Side-chain swaps in a minibinder against UPF0250 protein FLL45_14045

The starting design is a 93-residue minibinder modelled against the UPF0250 protein FLL45_14045 from Gammaproteobacteria.

Target: MTDEKNITDEQSAEESLWEFPCDFMFKAMAHAVEGVEDEIVAAIQQHVPGDYTPSLNPSRTGKYVSVTVNFTATSKQQLDEIYVSVNAIENVKFCL

Starting design: QKRRFLPLPPREEMYEALKKAGKEVSEEVKFSDLIPEKYEIDENGSILNIYFRDKNGNIVSTQDIDEYLDEENEDIVVERVKYVVPYIRLRLQ

Computed backbone of the complex, before any changes:
Amino acid sequence: MTDEKNITDEQSAEESLWEFPCDFMFKAMAHAVEGVEDEIVAAIQQHVPGDYTPSLNPSRTGKYVSVTVNFTATSKQQLDEIYVSVNAIENVKFCL
Amino acid sequence: QKRRFLPLPPREEMYEALKKAGKEVSEEVKFSDLIPEKYEIDENGSILNIYFRDKNGNIVSTQDIDEYLDEENEDIVVERVKYVVPYIRLRLQ
């Protein structure tokens, strides 16, 4: 039997976002100090073992650097833990 | 097609949601020069962009940090994102 809409479009879209494993693009904005990208990678490696090569994009003033790391996320909890670990780094200002 | 734009609620609503979830609340978010408006995500929940509206009605985004922002404005965007991203992460649960 076909029903009209058992699931709202909004909820269906949000639920489809969390199909694990998935390729996640993690981006952090940090103070542009030597080694900050290594601290970020190490924090990610605590939760997702692997060899990562971050992409760096400095801000116009050079005060900040955007550090992008792509990894395979295996669960919502894993992602949350990664965000906590990277946000705890003193030179990291925010993560996207 | 795989990228979606989702609205952001008023600052106070985001604040309350974070407090209810036991998350930190930054006092710096009381600046109103850049008002969060919406965000963009990919199919896997990666945040691609966060959009703000300035006092003149212009759009500023996290990807415009190099163009719109001088040193002082960079700090403002940085402070705004500190509460917006945790809120987005709550919503995507």

The binder's N44 and S46 hydrogen-bond to the backbone of a target strand at D23 and M25, and its L48 lies against the target's M25. Its third helix lays V78, V81 and V85 across the target's K93, F94 and L96, while a binder loop reaches the target's M29 and S59. All structures and outcomes here are computed predictions, not measurements. Each mutant carries swaps in the binder and is compared with the parent, the best design up to that point.

The first swap is D66E, at a loop aspartate that rests against the target's S59. Predicted binding is stronger, and this mutant becomes the parent. The glutamate keeps S59 and also reaches the target's M29, probably thanks to its extra methylene, while the binder's V85 picks up the target's Y83.

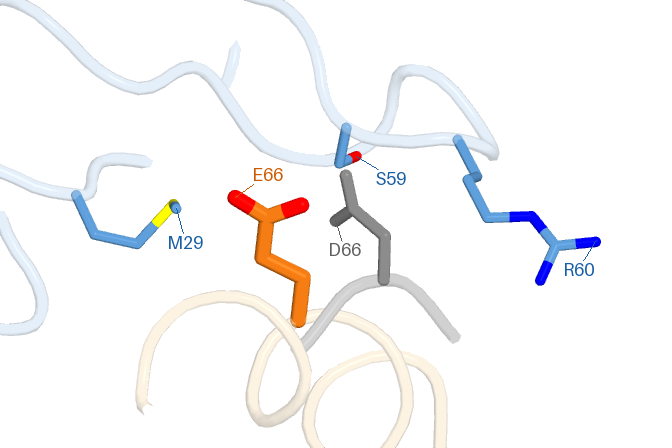
D66E by the target's M29, S59 and R60, with the old side chain gray, the new one orange and target residues blue. Only one of the repeated predictions is pictured each time, with dashes for its possible hydrogen bonds; the text counts only contacts that most of the models share.

The next mutant combines N44S, E66Y, L69Y and K82E. In the parent, N44 bonds to the backbone of the target's D23, E66 touches its M29 and S59, L69 lies on its Y64, and K82 grazes its F94. The set is predicted to destabilize the complex severely and is dropped. No reliable pose emerges, so a shortened hydrogen-bonding side chain and crowding by two tyrosines are only possible explanations.

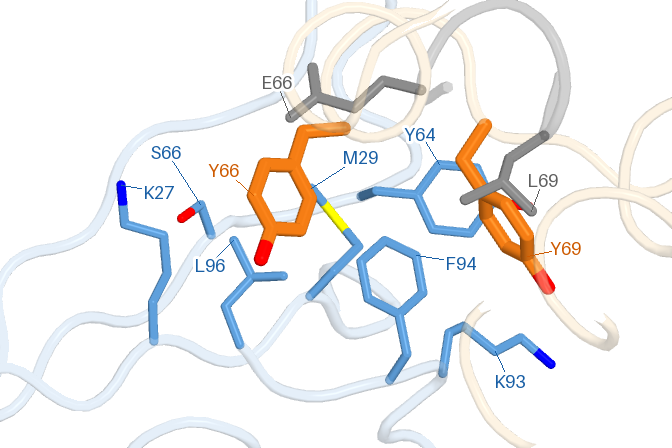
E66Y and L69Y, overlaid on the parent's pose, near the target's M29, Y64 and F94.

E12K, T62V, L69M and Y83F come together. The binder's E12 and Y83 have no lasting target contact, while T62 touches the target's L96 and L69 its Y64. The combination is predicted to be harmless but no help, so the parent stays. V62 adds the target's F94, and M69 adds its K93 and F94. These gains may be offset as the binder's V85 and L92 lose the target's Y83 and W18.

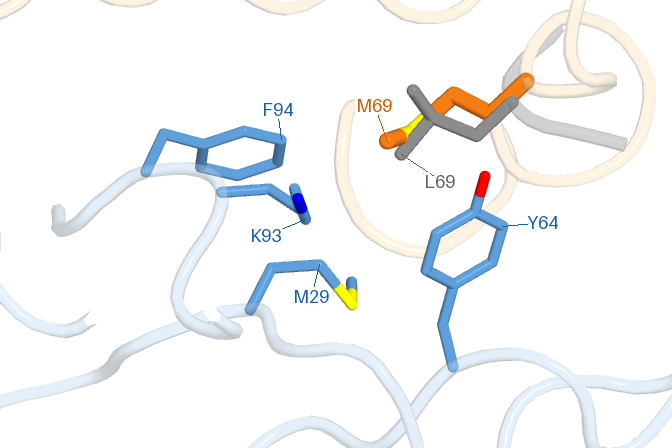
L69M among the target's M29, Y64, K93 and F94.

Another mutant carries R4N, E67R, D70E and E74R. R4 has no regular partner, E67 forms a salt bridge with the target's R60, and D70 hydrogen-bonds to its T61. E74 bonds to the target's H31 and Y64 and pairs with its K93. Predicted binding is much weaker, and the swaps are discarded. E70 gains contacts along the target's S59–T61 loop, including a salt bridge to R60, but both original salt bridges vanish. Putting arginines near positive target residues is a plausible cause, though no swap is isolated.

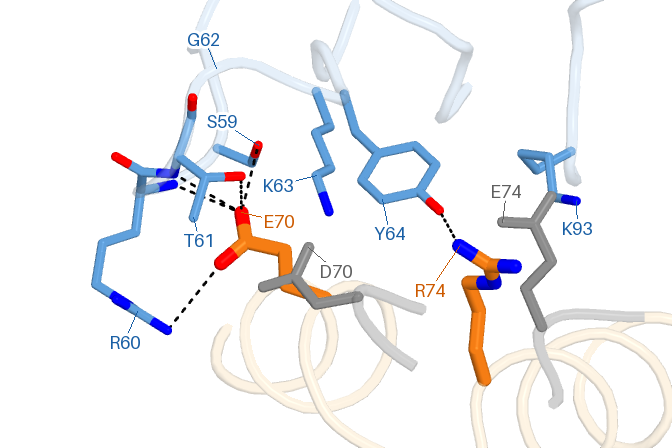
D70E and E74R with the target's S59, R60, T61, Y64 and K93.

L48Q changes the strand leucine that lies against the target's M25. The swap is expected to hurt, and leucine stays. Glutamine only brushes M25, and the binder's V85 loses the target's Y83. In this parent, a polar amide seems a poorer partner for methionine than leucine is.

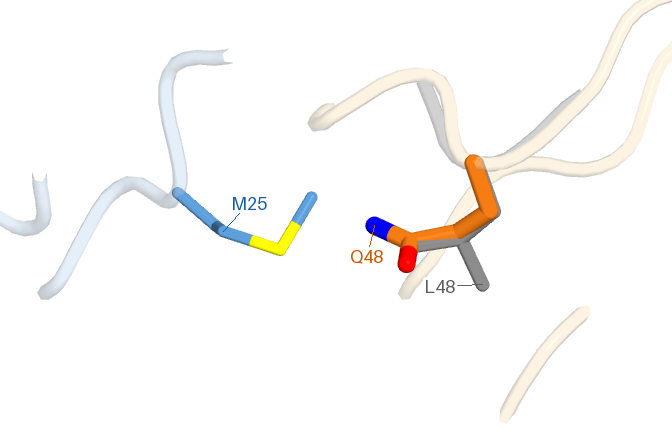
L48Q beside the target's M25.

K82P replaces a third-helix lysine that only grazes the target's F94. It is predicted to weaken binding greatly and is not kept. Proline does sit against F94, but the pose shifts: the binder's V85 leaves the target's Y83 and L96, and E74 loses its salt bridge to the target's K93. Proline lacks the backbone NH that a helix uses for hydrogen bonding, so it probably distorts this binding surface.

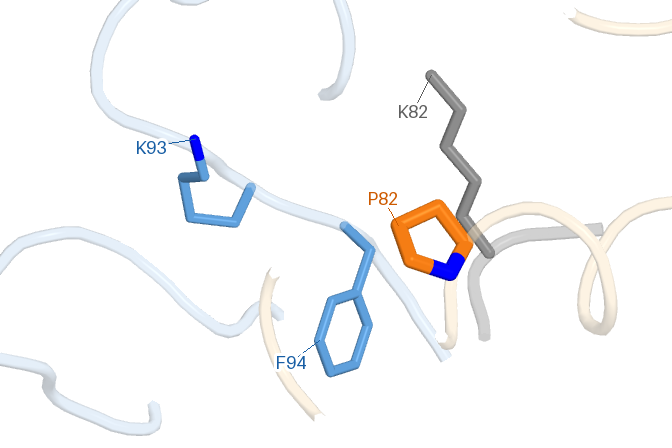
K82P near the target's K93 and F94.

I47L, L48R, I65L and L92K alter residues that touch the target's L96, M25, F94 and W18, respectively. L92 also makes backbone hydrogen bonds to the target's W18 and K76. Together they are predicted to be very harmful, and the parent is retained. The model finds no dependable pose. Placing two positive charges against nonpolar side chains could be responsible, but the reshaped isoleucine positions cannot be cleared.

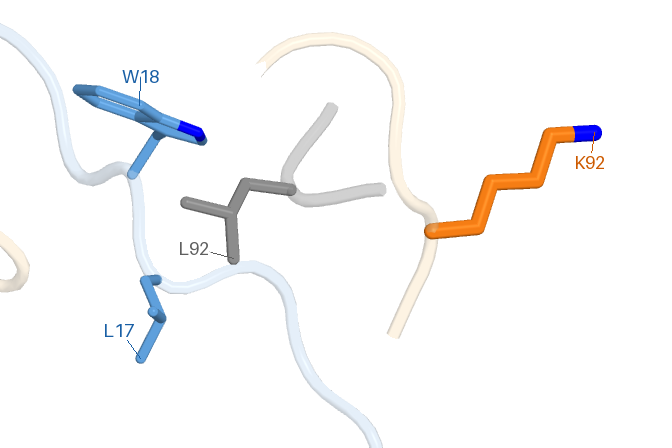
L92K, overlaid on the parent's pose, by the target's L17 and W18.

L92Y changes that same leucine alone, where it meets the target's W18 and K76. Predicted binding is weaker, so the swap is dropped. Tyrosine scarcely reaches W18, and the backbone hydrogen bonds are gone. The larger, flatter side chain may fit poorly where leucine did.

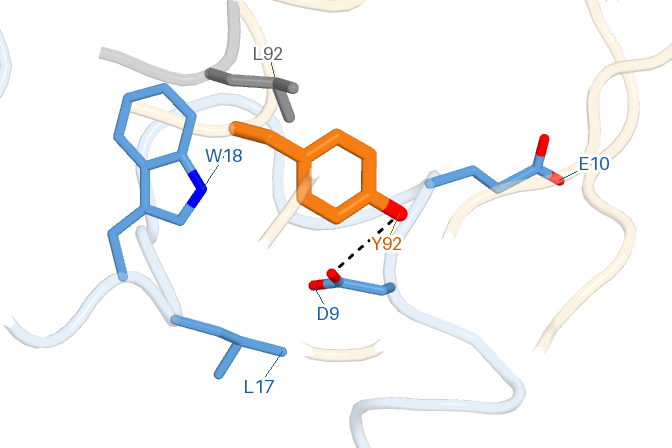
L92Y with the target's D9, E10, L17 and W18.

G45L, L48W, T62N and R89N follow. G45 sits at the edge of the target's W18 and F24, L48 touches its M25, T62 its L96, and R89 its W18 and Y83. The mutant is predicted to destabilize the complex badly and is set aside. Without a trustworthy pose the cause is uncertain. Extra bulk at 45 and 48 could obstruct the approach to the target strand, and glycine may allow a turn that leucine resists.

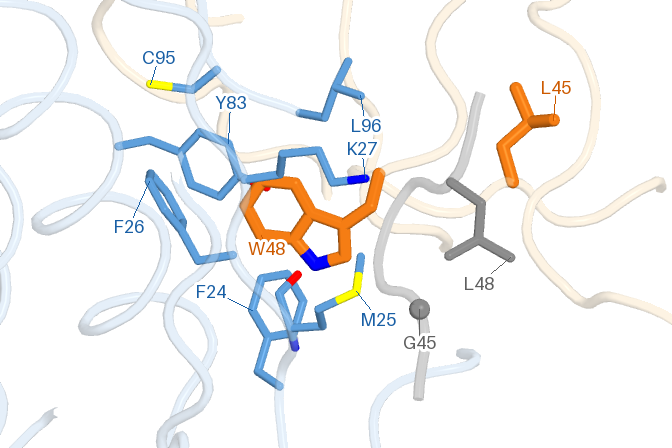
L48W and G45L, overlaid on the parent's pose, near the target's F24, M25, K27 and L96.

P86E swaps a third-helix proline that has no lasting contact with the target. It is predicted to strengthen binding and joins the parent. The glutamate has no regular partner either. Elsewhere, the binder's E66 gains the target's Y64 and E67 bonds to the backbone of its R60, while I50, V85 and L92 each lose a contact. The effect looks indirect, perhaps through a more regular helix.

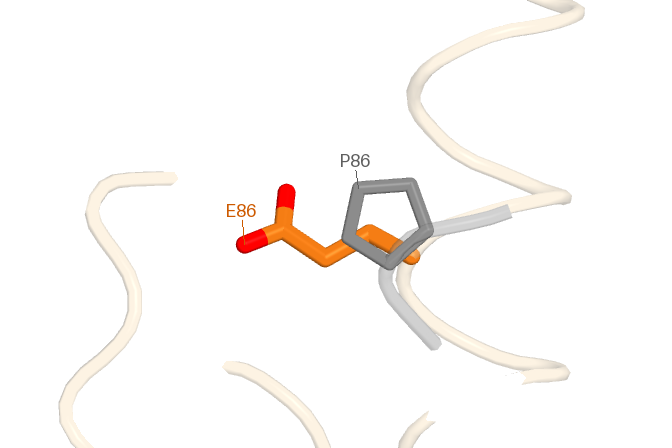
P86E, with no target residue close enough to be drawn.

L69M is now tried alone, at the leucine resting on the target's Y64. Predicted binding is essentially unchanged, and the swap is not adopted. Methionine keeps that contact, suggesting that either nonpolar side chain serves. The binder's L92 regains the target's W18, while E67 loses its bond to the backbone of the target's R60.

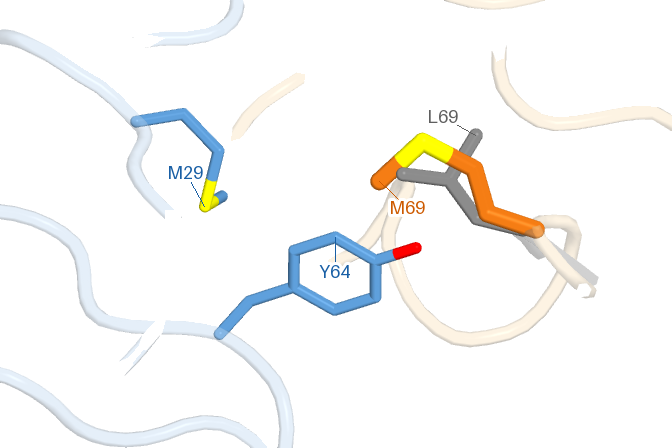
L69M next to the target's M29 and Y64.

L48Q returns in the parent that carries E86, where L48 still lies against the target's M25. This time it is predicted to be harmless, though with no gain to carry forward. Glutamine brushes the target's M25, K27 and L96, and the binder's N44, I50 and L92 each add a contact. Those additions may compensate, so the cost of this swap appears to depend on the rest of the binder.

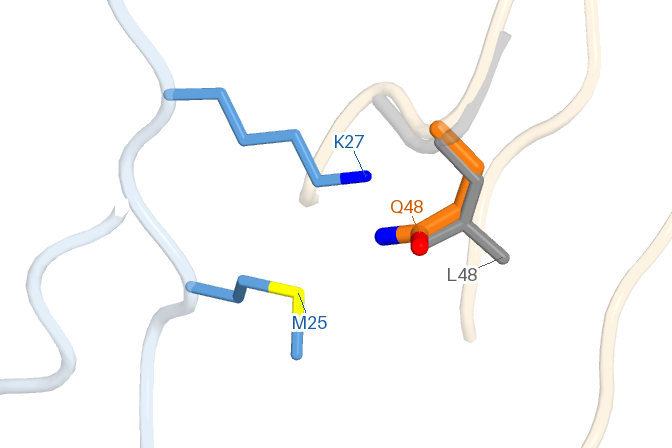
L48Q beside the target's M25 and K27.

R11Y, E66D, E74D and V78I make up another mutant. R11 has no steady partner, E66 touches the target's S59 and Y64, E74 engages its H31, Y64 and K93, and V78 lies on its K93. The set is expected to hurt and is left behind. In a shifted pose, D66 hydrogen-bonds to the target's S59 and T61 and I78 adds its F94, but D74 only skims its Y64. Aspartate may be too short at 74 despite having the same charge.

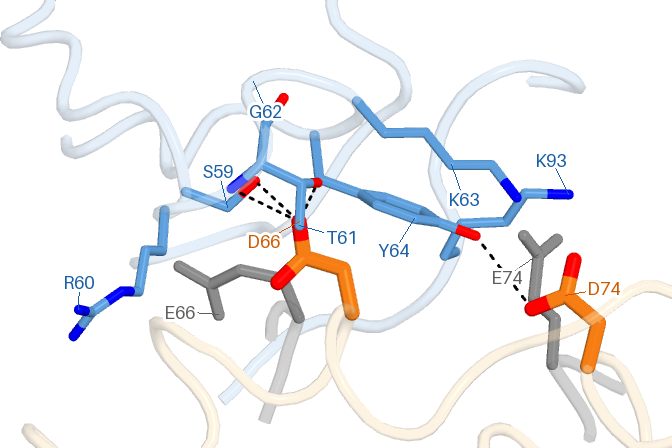
E66D and E74D with the target's S59, T61, Y64 and K93.

Next are I41A, S46E, K82M and L92E. I41 makes no lasting target contact, S46 touches the target's F24 and bonds to its M25 backbone, K82 lies on its F94, and L92 on its L17. Predicted binding is far weaker, and the parent stands. The pose moves, and E46 pairs with the target's K76 but sits close to its negative D80. Both the N44 and S46 bonds to the target strand are lost, and E92 has no steady partner. The new salt bridge probably cannot replace that anchoring.

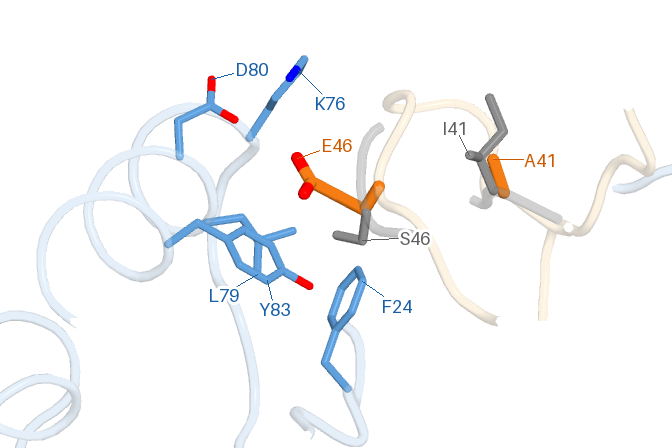
S46E and I41A, with the parent overlaid on the new pose, and the target's F24, K76, L79 and D80.

D42Y, E66Q, E74Q and V81Q are combined. D42 has no regular target contact, E66 touches the target's S59 and Y64, E74 holds its H31, Y64 and K93, and V81 covers its F94. They are predicted to weaken binding sharply and are discarded. The binder shifts, with Q66 bonding to the target's N57 and R60, and Q74 to its S59 and T61. Q81 stays on the target's F94, but the binder's T62 and I65 lose their hold on that patch. Poorer nonpolar packing and the disrupted bonds at 74 may both contribute.

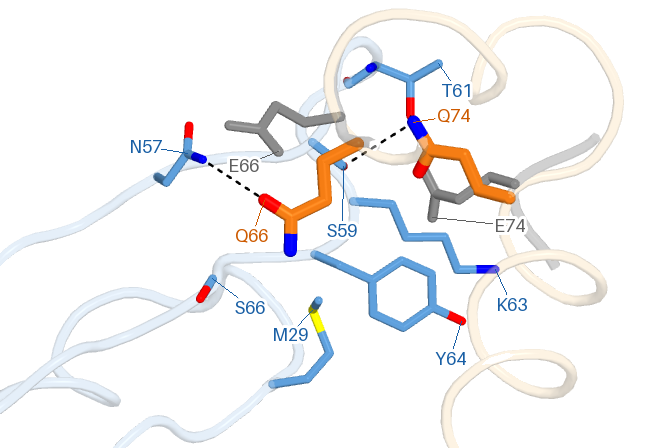
E74Q and E66Q, with the parent overlaid on the new pose, near the target's M29, N57, S59, T61 and Y64.

F31Y, E67G, L69M and R80S come next. F31 and R80 have no steady target contacts, E67 forms a salt bridge and a hydrogen bond with the target's R60, and L69 rests on its Y64. The set is predicted to stabilize the complex, and all four swaps enter the parent. G67 hardly touches R60, M69 keeps Y64, and Y31 and S80 still have no partners. The binder's L92 regains the target's W18, while E74 loses its salt bridge. These contacts do not explain the gain, and L69M alone was neutral.

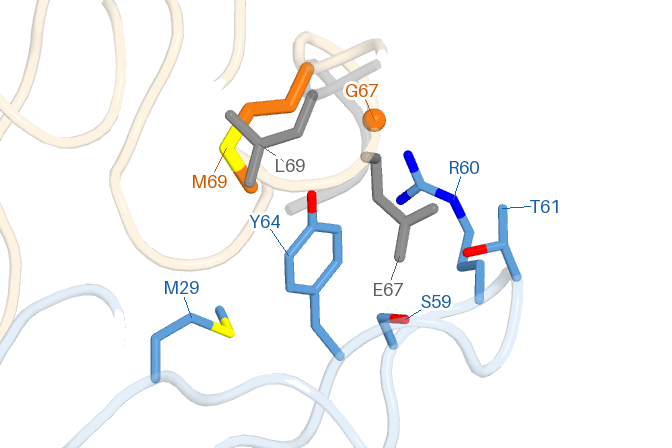
E67G and L69M with the target's M29, S59, R60 and Y64.

E43D shortens a loop glutamate that just brushes the target's L17. It is predicted to make no real difference and is not kept. Aspartate grazes the target's S16 instead, so this position seems peripheral.

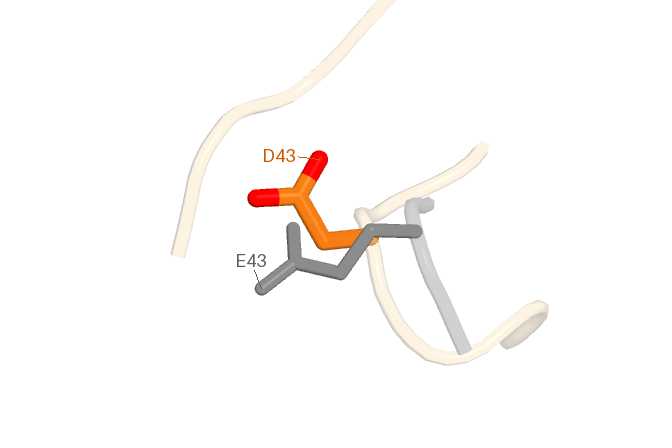
E43D, with no target residue near enough to be shown.

The best design overall carries F31Y, D66E, E67G, L69M, R80S and P86E. Its predicted binding is much stronger than that of the start, and its interface is modelled with confidence.

Final design: QKRRFLPLPPREEMYEALKKAGKEVSEEVKYSDLIPEKYEIDENGSILNIYFRDKNGNIVSTQDIEGYMDEENEDIVVESVKYVVEYIRLRLQ

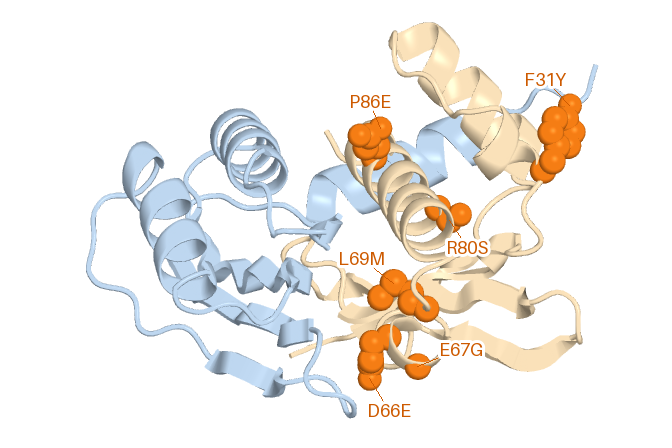
The final complex, with the target pale blue, the binder pale orange and side chains that differ from the start as orange spheres.

The predictions favor a binder that hydrogen-bonds to the target's backbone at D23 and M25 through small polar residues, here N44 and S46. They favor mostly nonpolar cover for the target's F94 and L96, supplied by the binder's I47, T62, I65, V81 and V85, with V78 on the target's K93. Leucine is the safer choice at binder position 48, against the target's M25, and is preferred to tyrosine at 92, against its W18.

Around the target's S59 and Y64, the predictions favor glutamate over aspartate at binder position 66 and accept leucine or methionine at 69. Glutamate at 74, bonded to the target's H31 and Y64, is worth keeping, although its replacements were only tested alongside other swaps. The binder's R89 pairs with the target's D80 in the final model, whereas salt bridges to the target's R60 and K93 appear dispensable. The predictions argue against proline at binder positions 82 and 86 and, more tentatively, against bulky or charged swaps at 45, 46 and 48, where the binder meets the target strand.